Side-chain swaps in a minibinder against a bacterial small heat shock protein domain

The target is a bacterial protein containing a small heat shock protein (SHSP) domain. Its site consists of beta strands and neighbouring loops, faced by a helical minibinder of 93 residues.

Target sequence: MPVIDERLSSPAHTSEHDPSNIFPESQVYLCSQASRLRVNETVWHPPTDVYETSDCYFVKIELGGVVREEILVTYEDGILAFRGRRSNTCSVNKIRYRQAEIKYGLFEVCLRLPDDVDINGIRVSYSNGFLEAALPKQRDRLTQTTRVAIQIG

Starting binder: SKLSIAEVFYTFLRRAGVKSAEAVRMILEFLRGVREGKSLEEIRKEANESFAAQMEAIKKLPPKEYKKAKKSVKREKRDYIAFIYIYQLYLNN

In silico complex, binder last:
Amino acid sequence: MPVIDERLSSPAHTSEHDPSNIFPESQVYLCSQASRLRVNETVWHPPTDVYETSDCYFVKIELGGVVREEILVTYEDGILAFRGRRSNTCSVNKIRYRQAEIKYGLFEVCLRLPDDVDINGIRVSYSNGFLEAALPKQRDRLTQTTRVAIQIG
Amino acid sequence: SKLSIAEVFYTFLRRAGVKSAEAVRMILEFLRGVREGKSLEEIRKEANESFAAQMEAIKKLPPKEYKKAKKSVKREKRDYIAFIYIYQLYLNN
Repeated sequence: MPVIDERLSSPAHTSEHDPSNIFPESQVYLCSQASRLRVNETVWHPPTDVYETSDCYFVKIELGGVVREEILVTYEDGILAFRGRRSNTCSVNKIRYRQAEIKYGLFEVCLRLPDDVDINGIRVSYSNGFLEAALPKQRDRLTQTTRVAIQIG
Repeated sequence: SKLSIAEVFYTFLRRAGVKSAEAVRMILEFLRGVREGKSLEEIRKEANESFAAQMEAIKKLPPKEYKKAKKSVKREKRDYIAFIYIYQLYLNN
């Protein structure tokens, strides 16, 4: 008689998603390499929308259940990266999962930015389970900025 | 003038050759320990225990994969412990 082990099956491992190329063909986005060499962690990719107006690009990421302090946003070499961790903090003693689709652990969204983004004007906020970034278009072409880790407001 | 400690340590880890995703992972894990009220000694002890468990877990891998994983675990341990040490110096400044 097979005994279901005392450990519940882990929440689902995220299948790789090469994040869709959100900007036109001249853009290349990079995902971090999967942590295949780490035995205890995989990376998942939350649902993400990118849209624009005449003056701004916007990024909206569905990220319920994340502690704001566990999100870090970086810009480096044309890549804006949103990274963090969603922890499974359920306090009850589970005996088994009947369905497990919610992803936990490290998440990542990497976007190759167009040349016309004002890097110093990027603003990021997290509320109501959404991580949102506003990326203003620059009116005057400026040289590239140096590396910056961007604060979440 | 408003650089967070996360930004300072990200720059440090990047200059030391740590990949961006790995640097962020180290910073987030460390800051969680601090936020939970753990002392640096507790954080260091738990990290060493975690790395020891990882070393044990990879013993099941085929020989070529084991060698690769072993190098990766050892490198990550060195970088993380060094990061904790630098943070301790920063606090004592």

All structures and binding effects here are model predictions, and experiments might show otherwise. Each candidate applies swaps to the baseline, the best binder so far, and is compared with it.

The first candidate carries K19Q, A21L and E76R. Loop residue Lys19 has no lasting contact, Ala21 in helix 2 rests against target Arg83, and the binder's Glu76 in helix 4 forms a salt bridge with target Arg38. Due to these swaps, the predicted interaction is undermined, and the baseline stands. The binder moves, Leu21 meets target Leu106, and Gln19 and Arg76 are unengaged. Charge reversal at 76 is a plausible cause, though it is not isolated.

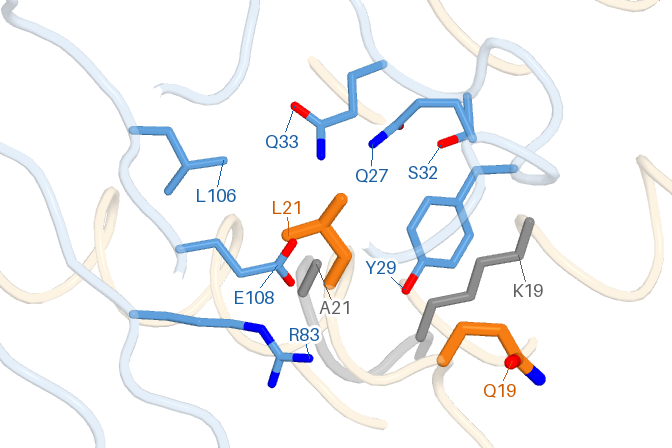
A21L and K19Q near target Arg83, Leu106 and Glu108, with old side chains gray, new ones orange and target residues blue. In every panel, a dashed line is a polar contact in that particular model; some don't hold up in repeat predictions, and the text doesn't count them.

Next come S20P, R25D and E29T in helix 2. Ser20 hydrogen-bonds to target Arg83, Arg25 lies against target Leu106 and the like-charged Arg38, and Glu29 is free. Compared with the baseline, this binder shows a predicted gain in affinity and replaces it. In an adjusted pose, Asp25 forms salt bridges with target Arg36, Arg38 and Arg85, Thr29 hydrogen-bonds to Arg85, and Pro20 only grazes Arg83. Turning repulsion into attraction probably helps, although the swaps share the credit.

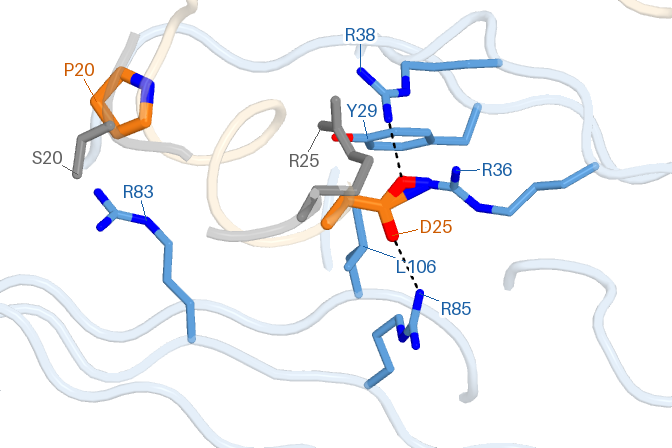
R25D and S20P near target Arg36, Arg38, Arg83 and Arg85, with the old binder laid onto the new pose.

R32Q, R35K and S50H follow. Arg32 sits near target Arg85, Arg35 touches target Glu69 and pairs with Glu70, and Ser50 in helix 3 brushes a target loop. The set is predicted to be strongly unfavorable for binding and is dropped. No reliable complex emerges, so the cause is unclear, though lysine may not reproduce arginine's reach and pairing.

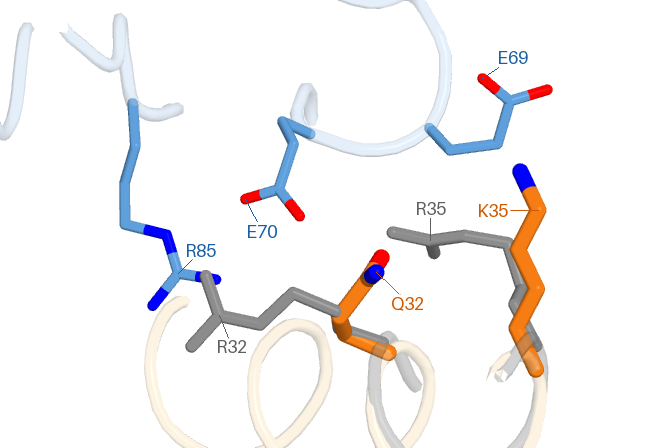
R32Q and R35K near target Glu69, Glu70 and Arg85, with the variant laid onto the earlier pose.

Another candidate combines A6M, E7D and A53L. In helix 1, Ala6 skims target Leu72 and Glu7 hydrogen-bonds to the backbone of target Val148, while Ala53 in helix 3 is unengaged. The variant sharply reduces modelled binding and is set aside. Its placement is uncertain, but aspartate may be too short for the backbone bond, or methionine too bulky.

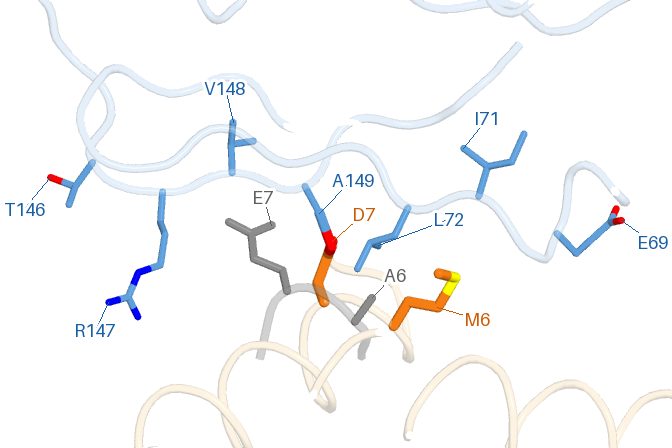
E7D and A6M near target Leu72, Val148 and Ala149.

Y10D is tried with I27L and Q54L. Tyr10 lies across target Thr74, Glu76 and Val148 and hydrogen-bonds to that glutamate, Ile27 grazes target Leu72, and Gln54 meets target Arg38. With these swaps, the predicted verdict is severe impairment, leaving the baseline unchanged. No dependable pose results. Aspartate would plausibly sacrifice the ring's packing and repel target Glu76.

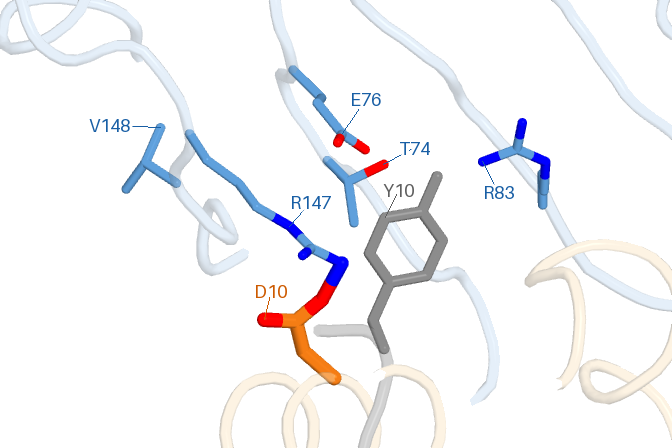
Y10D near target Thr74, Glu76 and Val148.

The combination K19A, D25N and R35I alters the free Lys19, the Asp25 that pairs with the target's arginines, and the Arg35 that pairs with target Glu70. The computed interaction is badly undermined, and the swaps are discarded. In the altered pose, Ala19 brushes target Gln33, Asn25 offers a hydrogen bond to target Arg85, and Ile35 touches only target Glu69. Losing charge pairing at both ends of helix 2 is the likely reason.

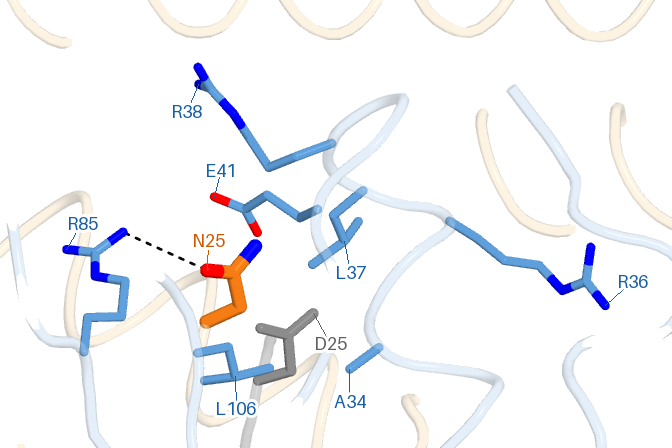
D25N near target Arg36, Arg38 and Arg85.

A21L returns with V24T and M26L, all in helix 2. Ala21 lightly touches target Tyr29, Arg83 and Glu108, Val24 sits against target Leu72 and Arg83, and Met26 has no partner. This binder shows higher predicted affinity and becomes the baseline. The binder resettles, with Leu21 reaching target Val43 and Glu108, Thr24 keeping valine's neighbours and Leu26 remaining free. Leucine may fill space that alanine leaves empty, but its earlier appearance in a losing set suggests that context matters.

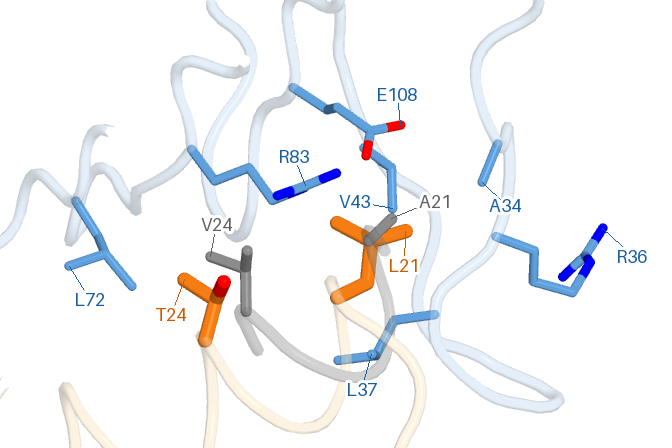
A21L and V24T near target Val43, Leu72, Arg83 and Glu108.

The next swaps are E7Q, P20F and D25S. Glu7 now touches target Ala149, Pro20 touches target Arg83, and Asp25 bridges to target Arg38 and Arg85. Together they are highly unfavorable for predicted binding and are not kept. Gln7 bonds to the backbone of target Ile150 and Phe20 reaches target Glu76, but Ser25 has no salt bridges and Thr24 leaves target Leu72. The lost charge may outweigh the new contacts.

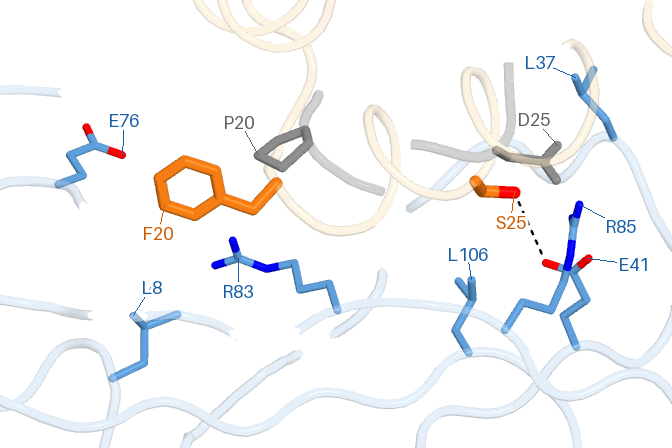
D25S and P20F near target Glu76, Arg83, Arg85 and Leu106.

P20E, E22V and T24E also change helix 2. Pro20 meets target Arg83, Glu22 meets target Leu37, and Thr24 meets target Leu72 and Arg83. The variant greatly reduces expected binding and is rejected. No trustworthy pose is found, though a long, charged side chain at 24 may fit poorly beside the nonpolar Leu72.

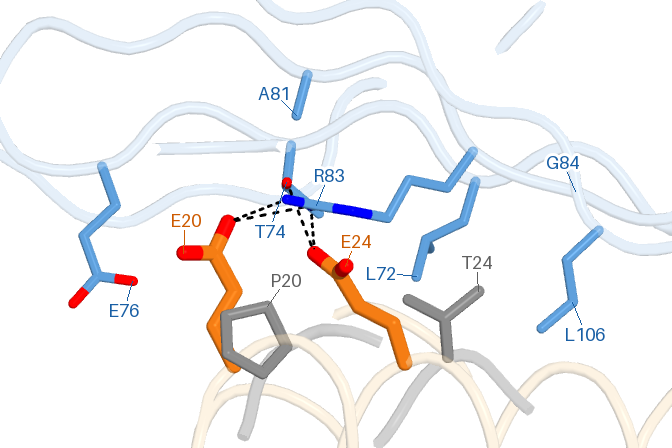
T24E and P20E near target Leu72, Glu76 and Arg83.

S50D alone changes a helix 3 serine that currently has no stable contact. If it is introduced, the predicted verdict is essentially no change, so the baseline stays. Asp50 gains a salt bridge with target Arg36, but the binder moves and Gln54 loses target Arg38. These effects may cancel.

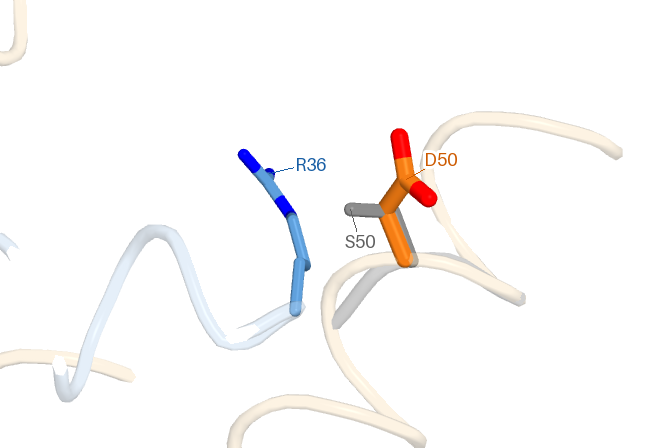
S50D near target Arg36, with the old binder laid onto the new pose.

R35I is now tested alone, replacing the arginine that touches target Glu69 and pairs with Glu70. Due to this swap, the modelled interaction is undermined, and arginine is retained. Ile35 still touches Glu69, but the salt bridge disappears, as does Gln54's hydrogen bond to target Arg38. This isolated result suggests that the acidic loop prefers a positive partner.

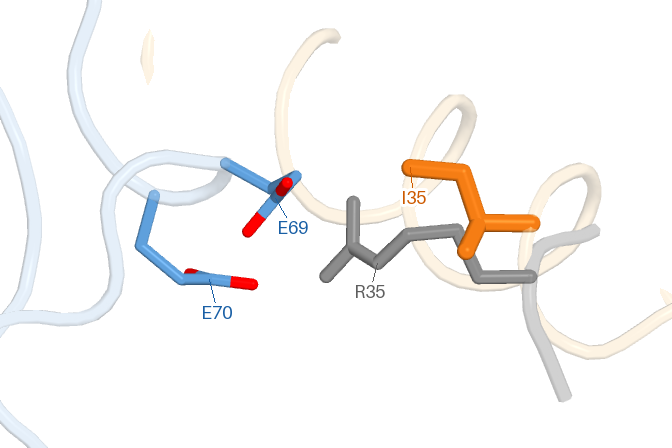
R35I near target Glu69 and Glu70.

Another set comprises E7R, L28Q and L61F. Glu7 touches target Ala149, Leu28 nestles against target Glu70, Gly84 and Arg85, and loop residue Leu61 meets target Val39. Against the baseline, this binder shows a large predicted loss of affinity and is dropped. Arg7 disengages, Phe61 only skims target Arg36, and Gln28 keeps just Glu70. Thr29 also loses its bond to Arg85, suggesting that leucine helps seat helix 2 on that strand.

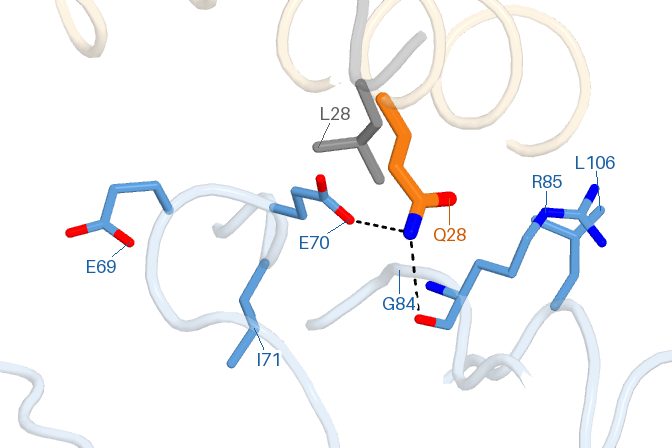
L28Q near target Glu70, Gly84 and Arg85.

L21E, E22F and T29W come next. Leu21 contacts target Val43 and Glu108, Glu22 contacts target Leu37, and Thr29 bonds to target Arg85. The trio is very unfavorable for computed binding and is not adopted. In a changed pose, Glu21 merely brushes target Gln33, while Phe22 and Trp29 find no partner. Glutamate probably suits the Val43 and Glu108 surface poorly, and tryptophan lacks threonine's hydroxyl.

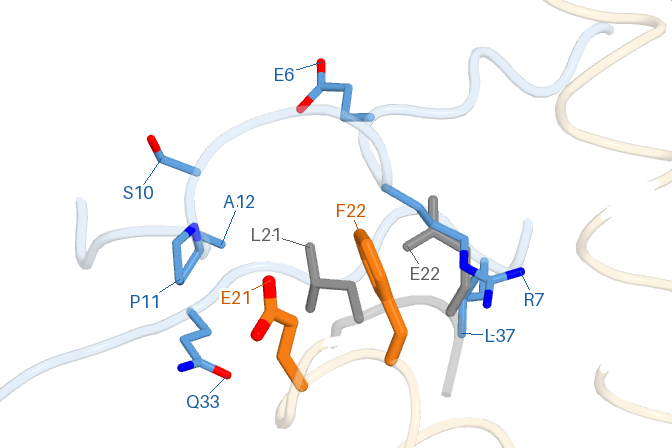
L21E and E22F near target Gln33 and Leu37, with the old binder laid onto the new pose.

P20A shrinks the proline that rests against target Arg83. What it does to predicted binding is essentially nothing, and proline stays. Ala20 only grazes Arg83, and Asp25 loses touch with target Leu37, so both contacts appear dispensable.

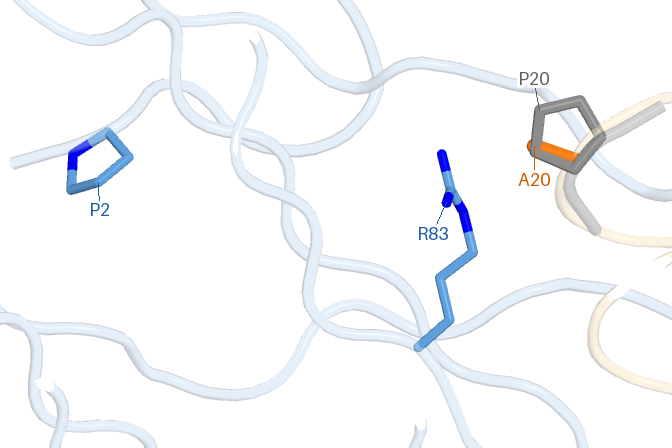
P20A near target Arg83.

Y85P replaces a helix 4 tyrosine with no lasting target contact. With this swap, the predicted verdict is improvement, and the candidate becomes the baseline. Pro85 is also unengaged, but the binder repositions. Glu7 regains the backbone of target Val148, and Gln54 and the binder's Glu76 engage target Arg36, while contacts with target Leu37 and Arg38 are lost. Proline may act indirectly by reshaping the helix, but the contacts do not establish this.

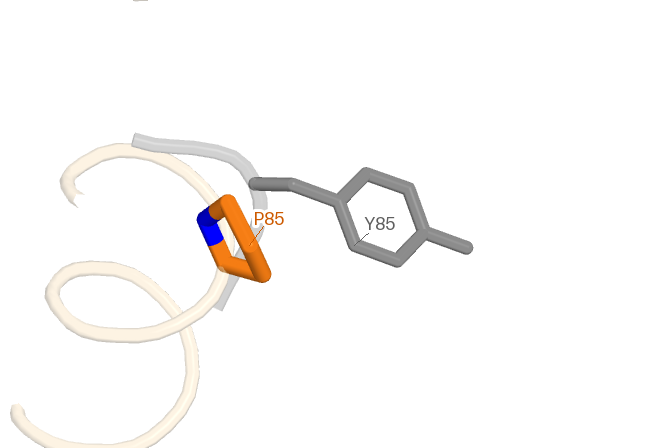
Y85P, with no target residue close enough to be drawn.

E7L, Y10N and L21K are tested together. Glu7 bonds to the target's Val148 backbone, Tyr10 covers target Thr74, Glu76 and Val148, and Leu21 meets target Val43 and Arg83. The predicted interaction is severely undermined, and the baseline holds. The complex cannot be placed reliably. Leucine cannot make glutamate's hydrogen bond, asparagine lacks the ring, and lysine may repel Arg83, so any could contribute.

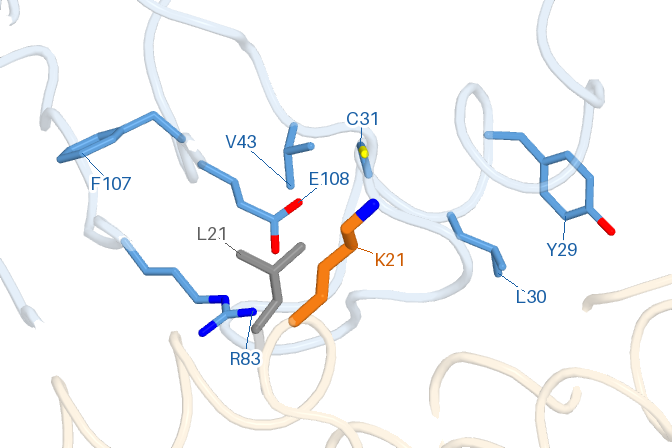
L21K near target Val43, Arg83 and Glu108.

S4Q is combined with E7Y and R14H. Loop residue Ser4 brushes target Ala149 and Gln151, Glu7 bonds to the target's Val148 backbone, and Arg14 in helix 1 pairs with target Glu76. This binder shows a steep predicted loss of affinity and is discarded. Gln4 skims target Ala149, Tyr7 lies against Arg147 and Ala149, and His14 only grazes Arg147. As the binder moves, both Tyr10 and position 14 lose their polar links to target Glu76, which probably loosens helix 1.

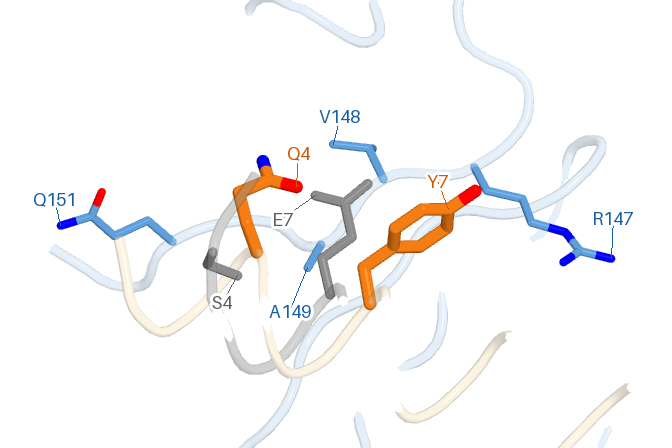
E7Y and S4Q near target Arg147, Val148, Ala149 and Gln151.

The best design carries S20P, A21L, V24T, R25D, M26L, E29T and Y85P. It is predicted to bind far better than the start, with a confidently modelled interface.

Final binder: SKLSIAEVFYTFLRRAGVKPLEATDLILTFLRGVREGKSLEEIRKEANESFAAQMEAIKKLPPKEYKKAKKSVKREKRDYIAFIPIYQLYLNN

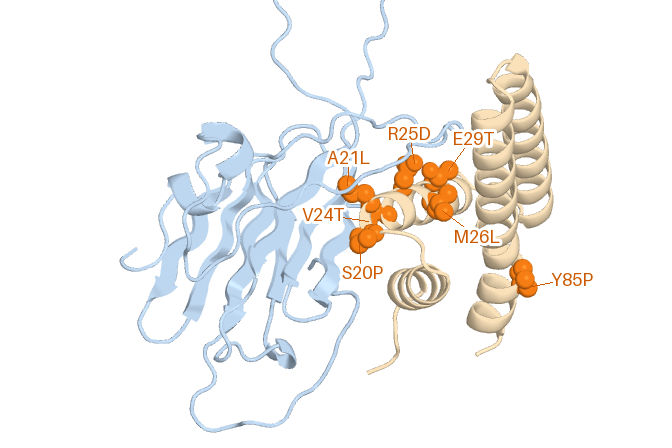
The final complex, with the target pale blue, the binder pale orange and side chains that differ from the start as orange spheres.

For this target, the predictions favor a helix 2 with matched charges: an acid at 25 facing target Arg85 and an arginine at 35 facing target Glu70. Around these they favor leucine at 21 and 28, a compact uncharged residue at 24 and a small hydrogen-bonding one at 29, while 20 accepts proline or alanine. In helix 1, they favor Glu7 for the target's Val148 backbone, and Tyr10 and Arg14 for target Glu76. The binder's Gln54 and Glu76 supply polar partners for target Arg36, and proline at 85 is favored from outside the interface. The predictions argue against removing the charges at 25 and 35, placing charges at 21 or 24, and replacing Glu7, Tyr10 or Leu28. Only the preferences at 35 and 85 and the tolerance at 20 among these rest on single swaps, so the rest are inferences from contacts and grouped changes.